# Shaping a minibinder along the strands of an AsnC/Lrp domain

The starting design was a 90-residue minibinder laid against the AsnC/Lrp ligand-binding domain of a transcription regulator from the TACK group. All structures and binding effects described here were computed, not measured.

Target sequence: MQAYVLINCNTGSETTLISELKELPEIIEINGVWGKYDIFIKISTADPNGVEQIVKRLRNHPDIVDTYTMHVLYGQGGTIDNE

Starting binder: MEEEISEEILEELIEEAKRFFKKNKKKLIEYFGDSEGRTYVHVLDPDEGDLVLIRFDLDKNGNVYVTLYIPRDDEDEDSGFVNEYRVRVE

Predicted complex (target, then binder):
């Protein structure tokens, strides 16, 4: 039950928005992003509907312009260790 | 599900991500500050192609990892499936 979400928000709302999102226990990572998006989060939840519920809440937030949810396909990627 | 990315293309994307890190190492550290255990995230090739998200992780021991999120399949315009590939770069 993990997903990553990229967030675009209104200019100048990043700091306030990050502070709000940090209080959600399901959001275990949050960082600013350089590039096309403003904020990156990682969601971890035991609720099978938890990711969808959080994304829906995000998309209803007045300062959030858009989101993109990344669902990781486990067992079809991998770790490449070149030490 | 869509077809898997070829191993040749995956290797090229990994090498590109490694080159991006080496070229931008000072800028990335300066931009996000010196942080133990923090994640730096960037979009690889933002001008030209499909979104390939790269994520740099600095762990508590000072090791740097790059993670590539390579698109496989979109569910709709605001979500999609990705394969995750993780490589140590430093």
């Amino acid at each position: 039950m993990q997903a990553y979400v990229l967030i675009n928000c209104n200019t100048g709302s990043e700091t306030t928005l990050i502070s709000e999102l940090k209080e959600l226990p399901e959001i275990i990572e949050i960082n600013g992003v350089w590039g096309k998006y403003d904020i990156f989060i990682k969601i971890s939840t035991a609720d099978p509907n938890g990711v969808e519920q959080i994304v829906k809440r995000l998309r209803n937030h007045p300062d959030i312009v858009d989101t993109y949810t990344m669902h990781v396909l486990y067992g079809q990627g991998g770790t490449i260790d070149n030490e | 599900m869509e077809e898997e990315i070829s191993e040749e293309i995956l290797e090229e994307l990994i090498e590109e991500a490694k080159r991006f890190f080496k070229k931008n190492k000072k800028k990335l550290i300066e931009y996000f500050g010196d942080s133990e255990g923090r994640t730096y995230v960037h979009v690889l090739d933002p001008d030209e192609g499909d979104l390939v998200l790269i994520r740099f992780d600095l762990d508590k021991n000072g090791n740097v990892y790059v993670t590539l999120y390579i698109p496989r399949d979109d569910e709709d315009e605001d979500s999609g499936f990705v394969n995750e590939y993780r490589v140590r770069v430093e």

The binder held on through backbone pairing on two sides. Its strand 1 paired with target W34, while strand 4 and the loop before it ran along target T69, H71 and L73. Between them, binder L53 and Y69 rested on the target's sheet. Each round mutated the best design so far, called the parent. Residues are the binder's unless marked as the target's.

## The central sheet and strand 4

Round 1 tried Y31H+Y69R. The predicted call: worse, with no reliable placement of the binder. Y31 had no steady contact, whereas Y69 had lain against target Y4 and V72. A charge may suit that greasy patch poorly, though Y69R was not tested alone.

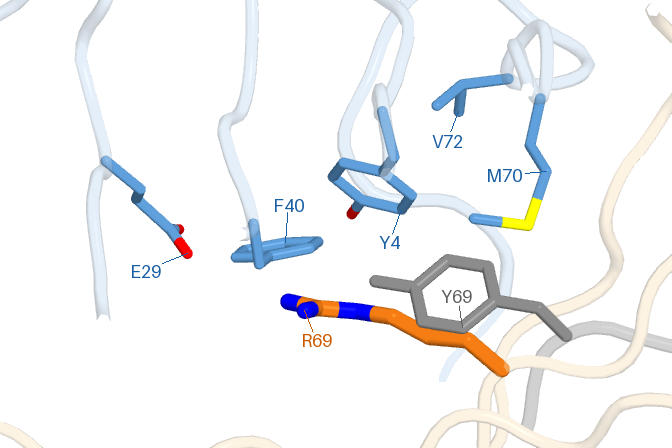
Y69R near target Y4 and V72, with the old side chain gray, the new one orange and target residues blue. Throughout, dashed lines are the polar contacts of just the one model drawn; the description keeps to bonds found in a majority of the models.

Carrying E3F+D78H+V82A in round 2, the binder was predicted to bind much like the parent. H78 traded a salt bridge with target R59 for a hydrogen bond to target D66. The smaller A82 lost target V72 but kept its backbone pairing, and position 3 stayed out of the interface.

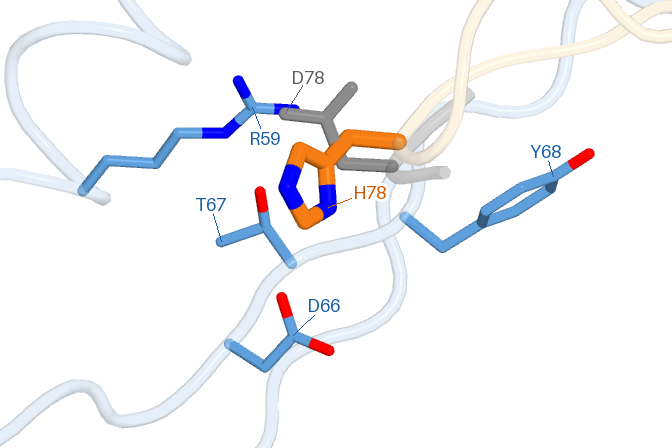
D78H beside target R59 and D66.

Modelled binding after V41L+V82A, in round 3, was on par with the parent's. L41 covered target V33 and F40 just as valine had, and A82 again gave up target V72. That contact seemed dispensable while the backbone bonds held.

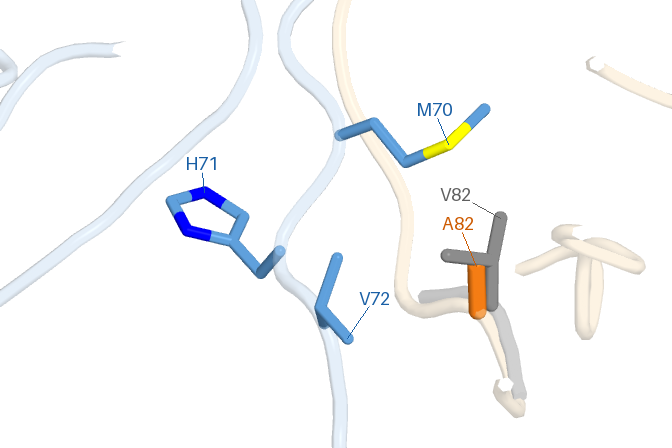
V82A beside target M70, H71 and V72.

In round 4, the interface with H42Y+S79E+R86T was predicted to be about as good as the parent's. Y42 lay against target W34 and G35 but lacked histidine's hydrogen bond to the W34 backbone. E79 gained a hydrogen bond to target H71, while T86 lost the pairing with target I80. Gains and losses may have cancelled.

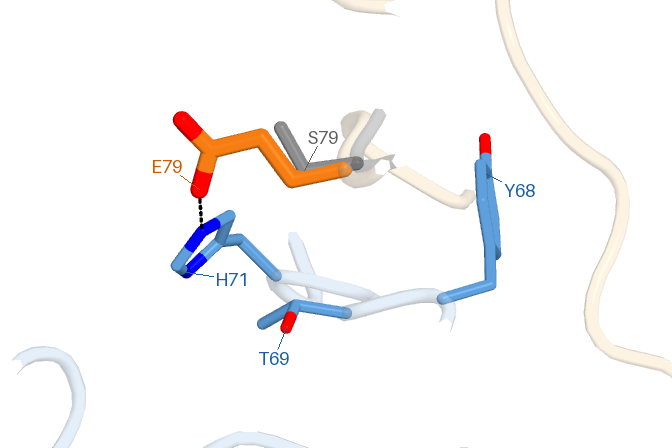
S79E near target T69 and H71.

## The loops, helix and tail

Round 5 brought T39K+E75H+E84A. The predicted call: no difference. K39 exchanged a backbone hydrogen bond to target N31 for a salt bridge with target E29, and H75 reached target Y68. A84 touched target I80 but lost its pairing with target G78, and R86 and V87 let go of target I80.

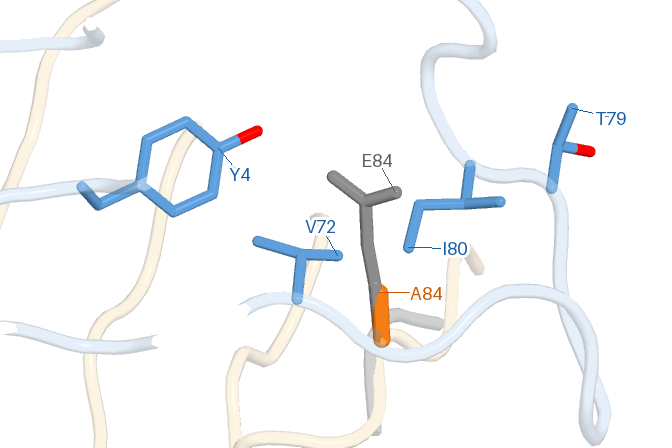
E84A near target Y4, V72 and I80.

With F20M+Y69R+E75Y in round 6, the binder was probably weaker than the parent, and the prediction could not settle its position. F20 had leaned on target W34, and E75 had no steady partner. Sharing this result with round 1 made Y69R the likeliest cause.

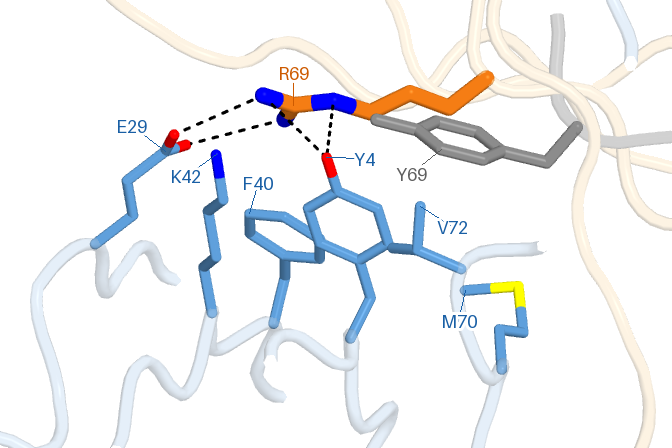
Y69R near target Y4, F40 and V72.

Round 7's P46K+V87M left predicted binding level with the parent's. P46 had only grazed target K36, and lysine found no lasting contact, although neighbouring D45 formed a salt bridge with that residue. M87 simply replaced valine against target I80.

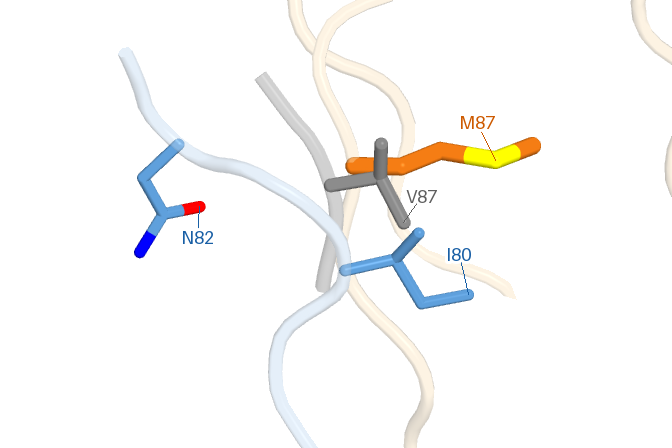
V87M near target I80 and N82.

For K27W+S79H, in round 8, the interface was predicted to be worse, with no trustworthy arrangement of the chains. K27 had rested on target W34 and S79 on target T69. Either bulky ring might have crowded its site, but there were no new contacts to check.

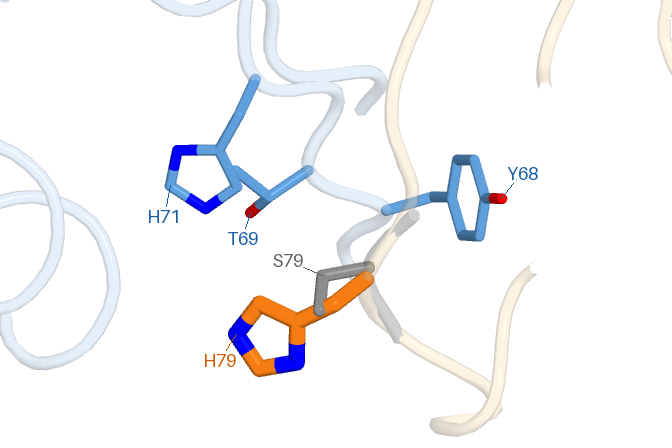
S79H near target Y68, T69 and H71.

## Strands 1 and 2 and the flanking loops

Round 9 made V43A+L53V. The predicted call: better. V43 had only brushed target W34 and K36, whereas A43 formed backbone hydrogen bonds with both. V53 kept target F40 and M70 and added target L6, while Y69 reached target F40. The smaller side chains plausibly let the sheets settle closer together. This design became the parent.

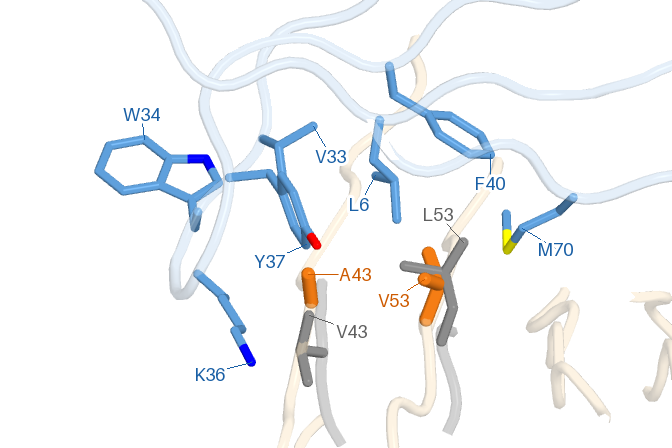
V43A+L53V among target L6, W34, K36, F40 and M70.

Carrying G80Y+F81I+R86W in round 10, the binder was expected to be weaker than this new parent. G80 had paired with target T69 and H71, and tyrosine lost those bonds. I81 hardly reached target H71 and L73, which phenylalanine had covered. W86 touched target T79 instead of pairing with target G78 and I80. D78 lost its hold too, suggesting that the strand had peeled away.

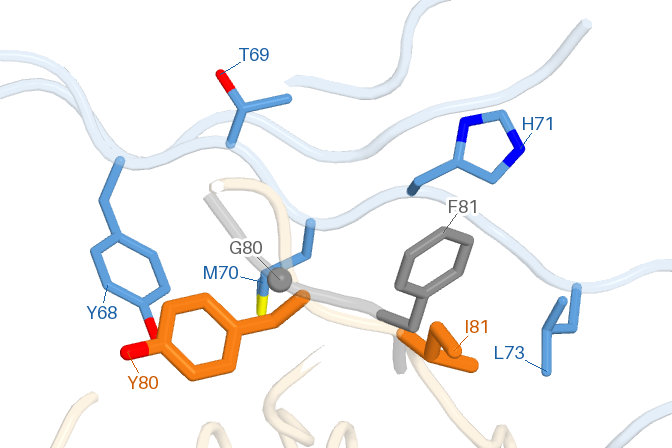
G80Y+F81I along target T69, H71 and L73.

Computed binding after P71E+E77R, in round 11, roughly matched the parent's. Proline's packing on target Y68 and M70 gave way to a hydrogen bond with that tyrosine. Position 77 only skimmed target Y68 with either charge.

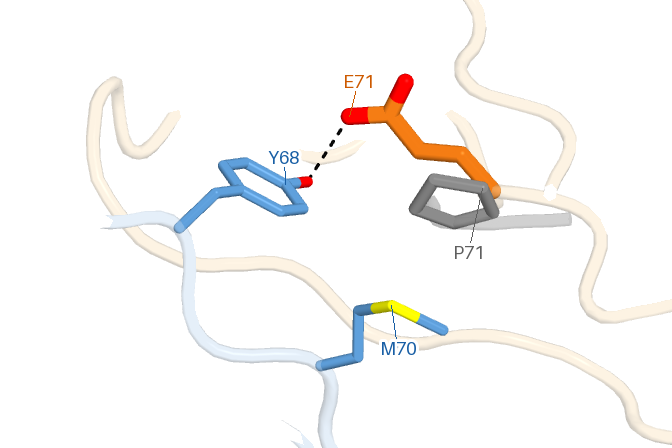
P71E beside target Y68 and M70.

In round 12, the interface with T39P+V41L+D78H was predicted to be far better than the parent's. P39 sat on target N31 as threonine had, and L41 now reached it as well. Nearby R38 gained hydrogen bonds to target N31 and the target I30 backbone. H78 replaced the salt bridge to target R59 with hydrogen bonds to target R59 and D66.

Proline may have stiffened the loop and positioned R38. V41L and D78H had each appeared in neutral rounds, but on a different parent, so the credit could not be divided. All three were carried forward.

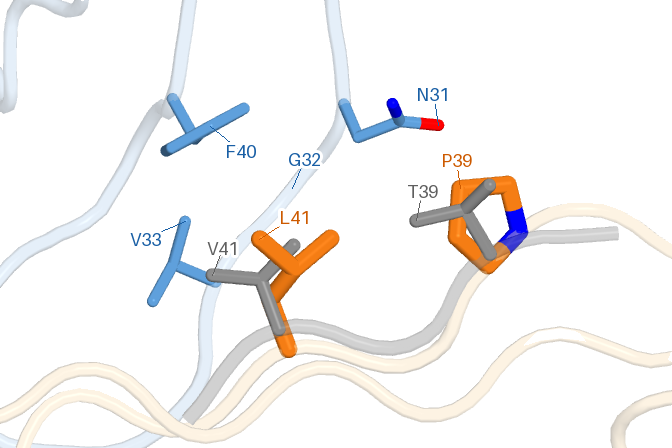
V41L+T39P near target N31, V33 and F40.

## Around target W34 and Y4

Round 13 tested H42Y+E84M. The predicted call: worse. Y42 spread from target W34 onto G35. M84 packed against target Y4, V72 and I80, but gave up glutamate's hydrogen bond to target Y4 and its pairing with target G78. The extra nonpolar contact apparently did not make up the loss.

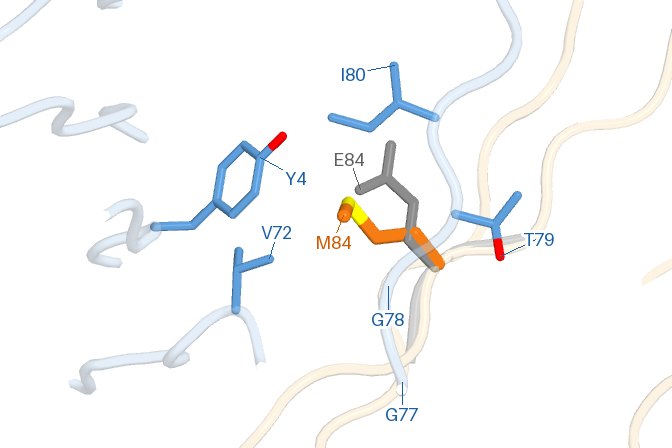
E84M near target Y4, V72 and G78.

With E77K+R86T in round 14, the binder was probably no different from the parent. K77 remained at the fringe of target Y68. T86 made a backbone bond with target I80, where arginine had only grazed target D81, to no evident benefit.

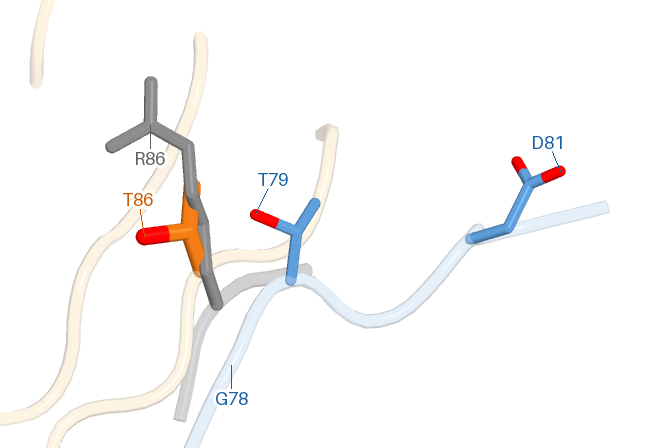
R86T near target G78, T79 and D81.

Predicted binding after K18R+H42Y+E84M, in round 15, fell below the parent's. Position 18 stayed clear of the target, and Y42 again covered target W34 and G35. M84 lost the same hydrogen bonds as before, and R38 also released target N31.

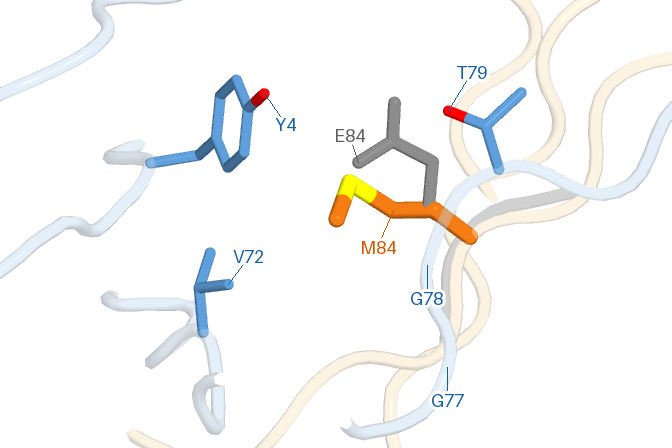
E84M near target Y4, V72 and G78.

For S6T+H42Y+R86T, in round 16, the modelled interface was worse than the parent's. Position 6 made no steady contact, and T86 only skimmed the target's tail. R86T had been tolerated in round 14, so suspicion fell on Y42, again on target W34 and G35. The contacts did not explain why it should hurt here after passing in round 4.

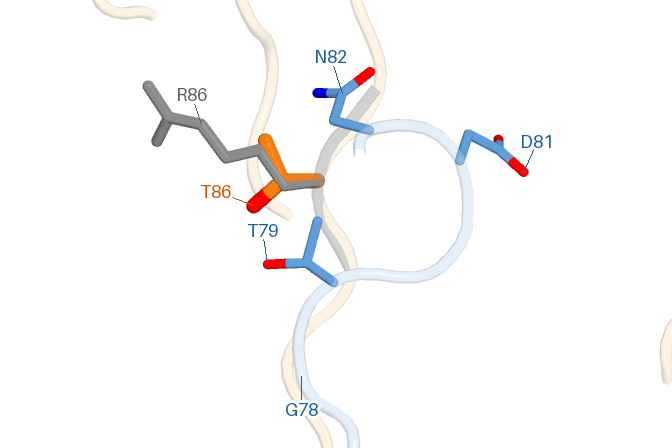
R86T near target G78, T79, D81 and N82.

Round 17 combined Y69L+S79E+F81Q. The predicted call: far worse. L69 still touched target Y4, F40 and M70. E79 gained a hydrogen bond to target H71 but lost a backbone bond to target Y68, and Q81 kept target L73 while losing H71. Farther off, R38 lost its hydrogen bonds and H42 left target W34. Removing both aromatic rings may have shifted the whole binder, though no mutation was isolated.

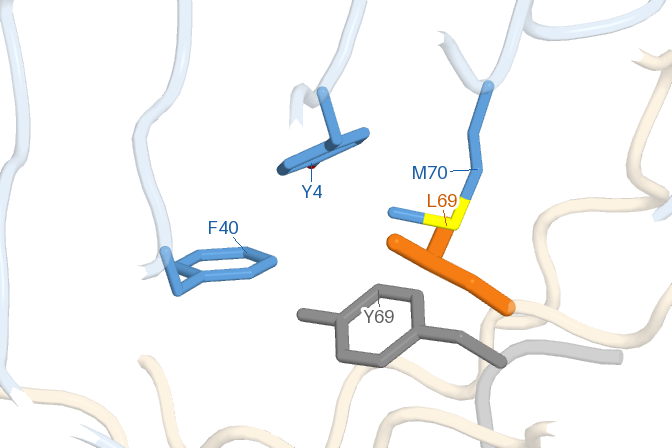
Y69L against target Y4, F40 and M70.

Carrying R38T+H42Y in round 18, the binder was predicted to be weaker than the parent. The short threonine scarcely touched target N31, where arginine had bonded to both N31 and the I30 backbone. Y42 sat on target W34 and G35 once more, so either mutation could have contributed.

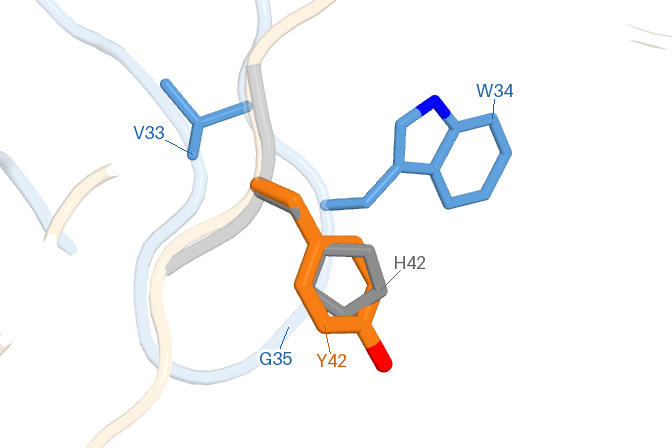
H42Y beside target V33, W34 and G35.

## The whole interface

The best design came from round 12. It carried T39P+V41L+V43A+L53V+D78H and was predicted to bind far better than the start, with a confidently modelled interface.

Final binder: MEEEISEEILEELIEEAKRFFKKNKKKLIEYFGDSEGRPYLHALDPDEGDLVVIRFDLDKNGNVYVTLYIPRDDEDEHSGFVNEYRVRVE

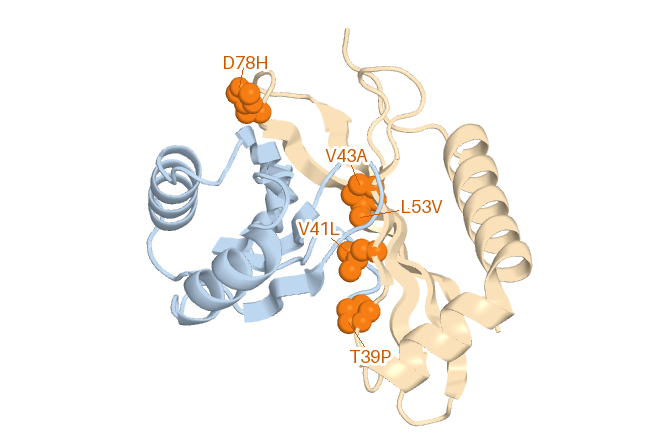
The final complex, with the target pale blue, the binder pale orange and side chains that differ from the start as orange spheres.

The predictions favor close backbone pairing on both sides of the target's sheet. On one side, that means leucine at binder 41 and a small alanine at 43, along target W34 and K36, with proline at 39 and a long hydrogen-bond donor, R38, at target N31. On the other, it means glycine at binder 80 against target T69 and H71, flanked by a small S79 and an aromatic F81. H78 links target R59 and D66, and E84 supplies a polar partner for target Y4.

In the middle, they favor a compact V53 on target L6 and an aromatic Y69 over target Y4, F40 and M70. Binder positions 71, 77 and 87 look more forgiving.

The mutations to avoid, all judged in combinations, are arginine at binder 69, a bulky residue at 80, smaller side chains at 38 and 81, methionine at 84 and, on the final design, tyrosine at 42.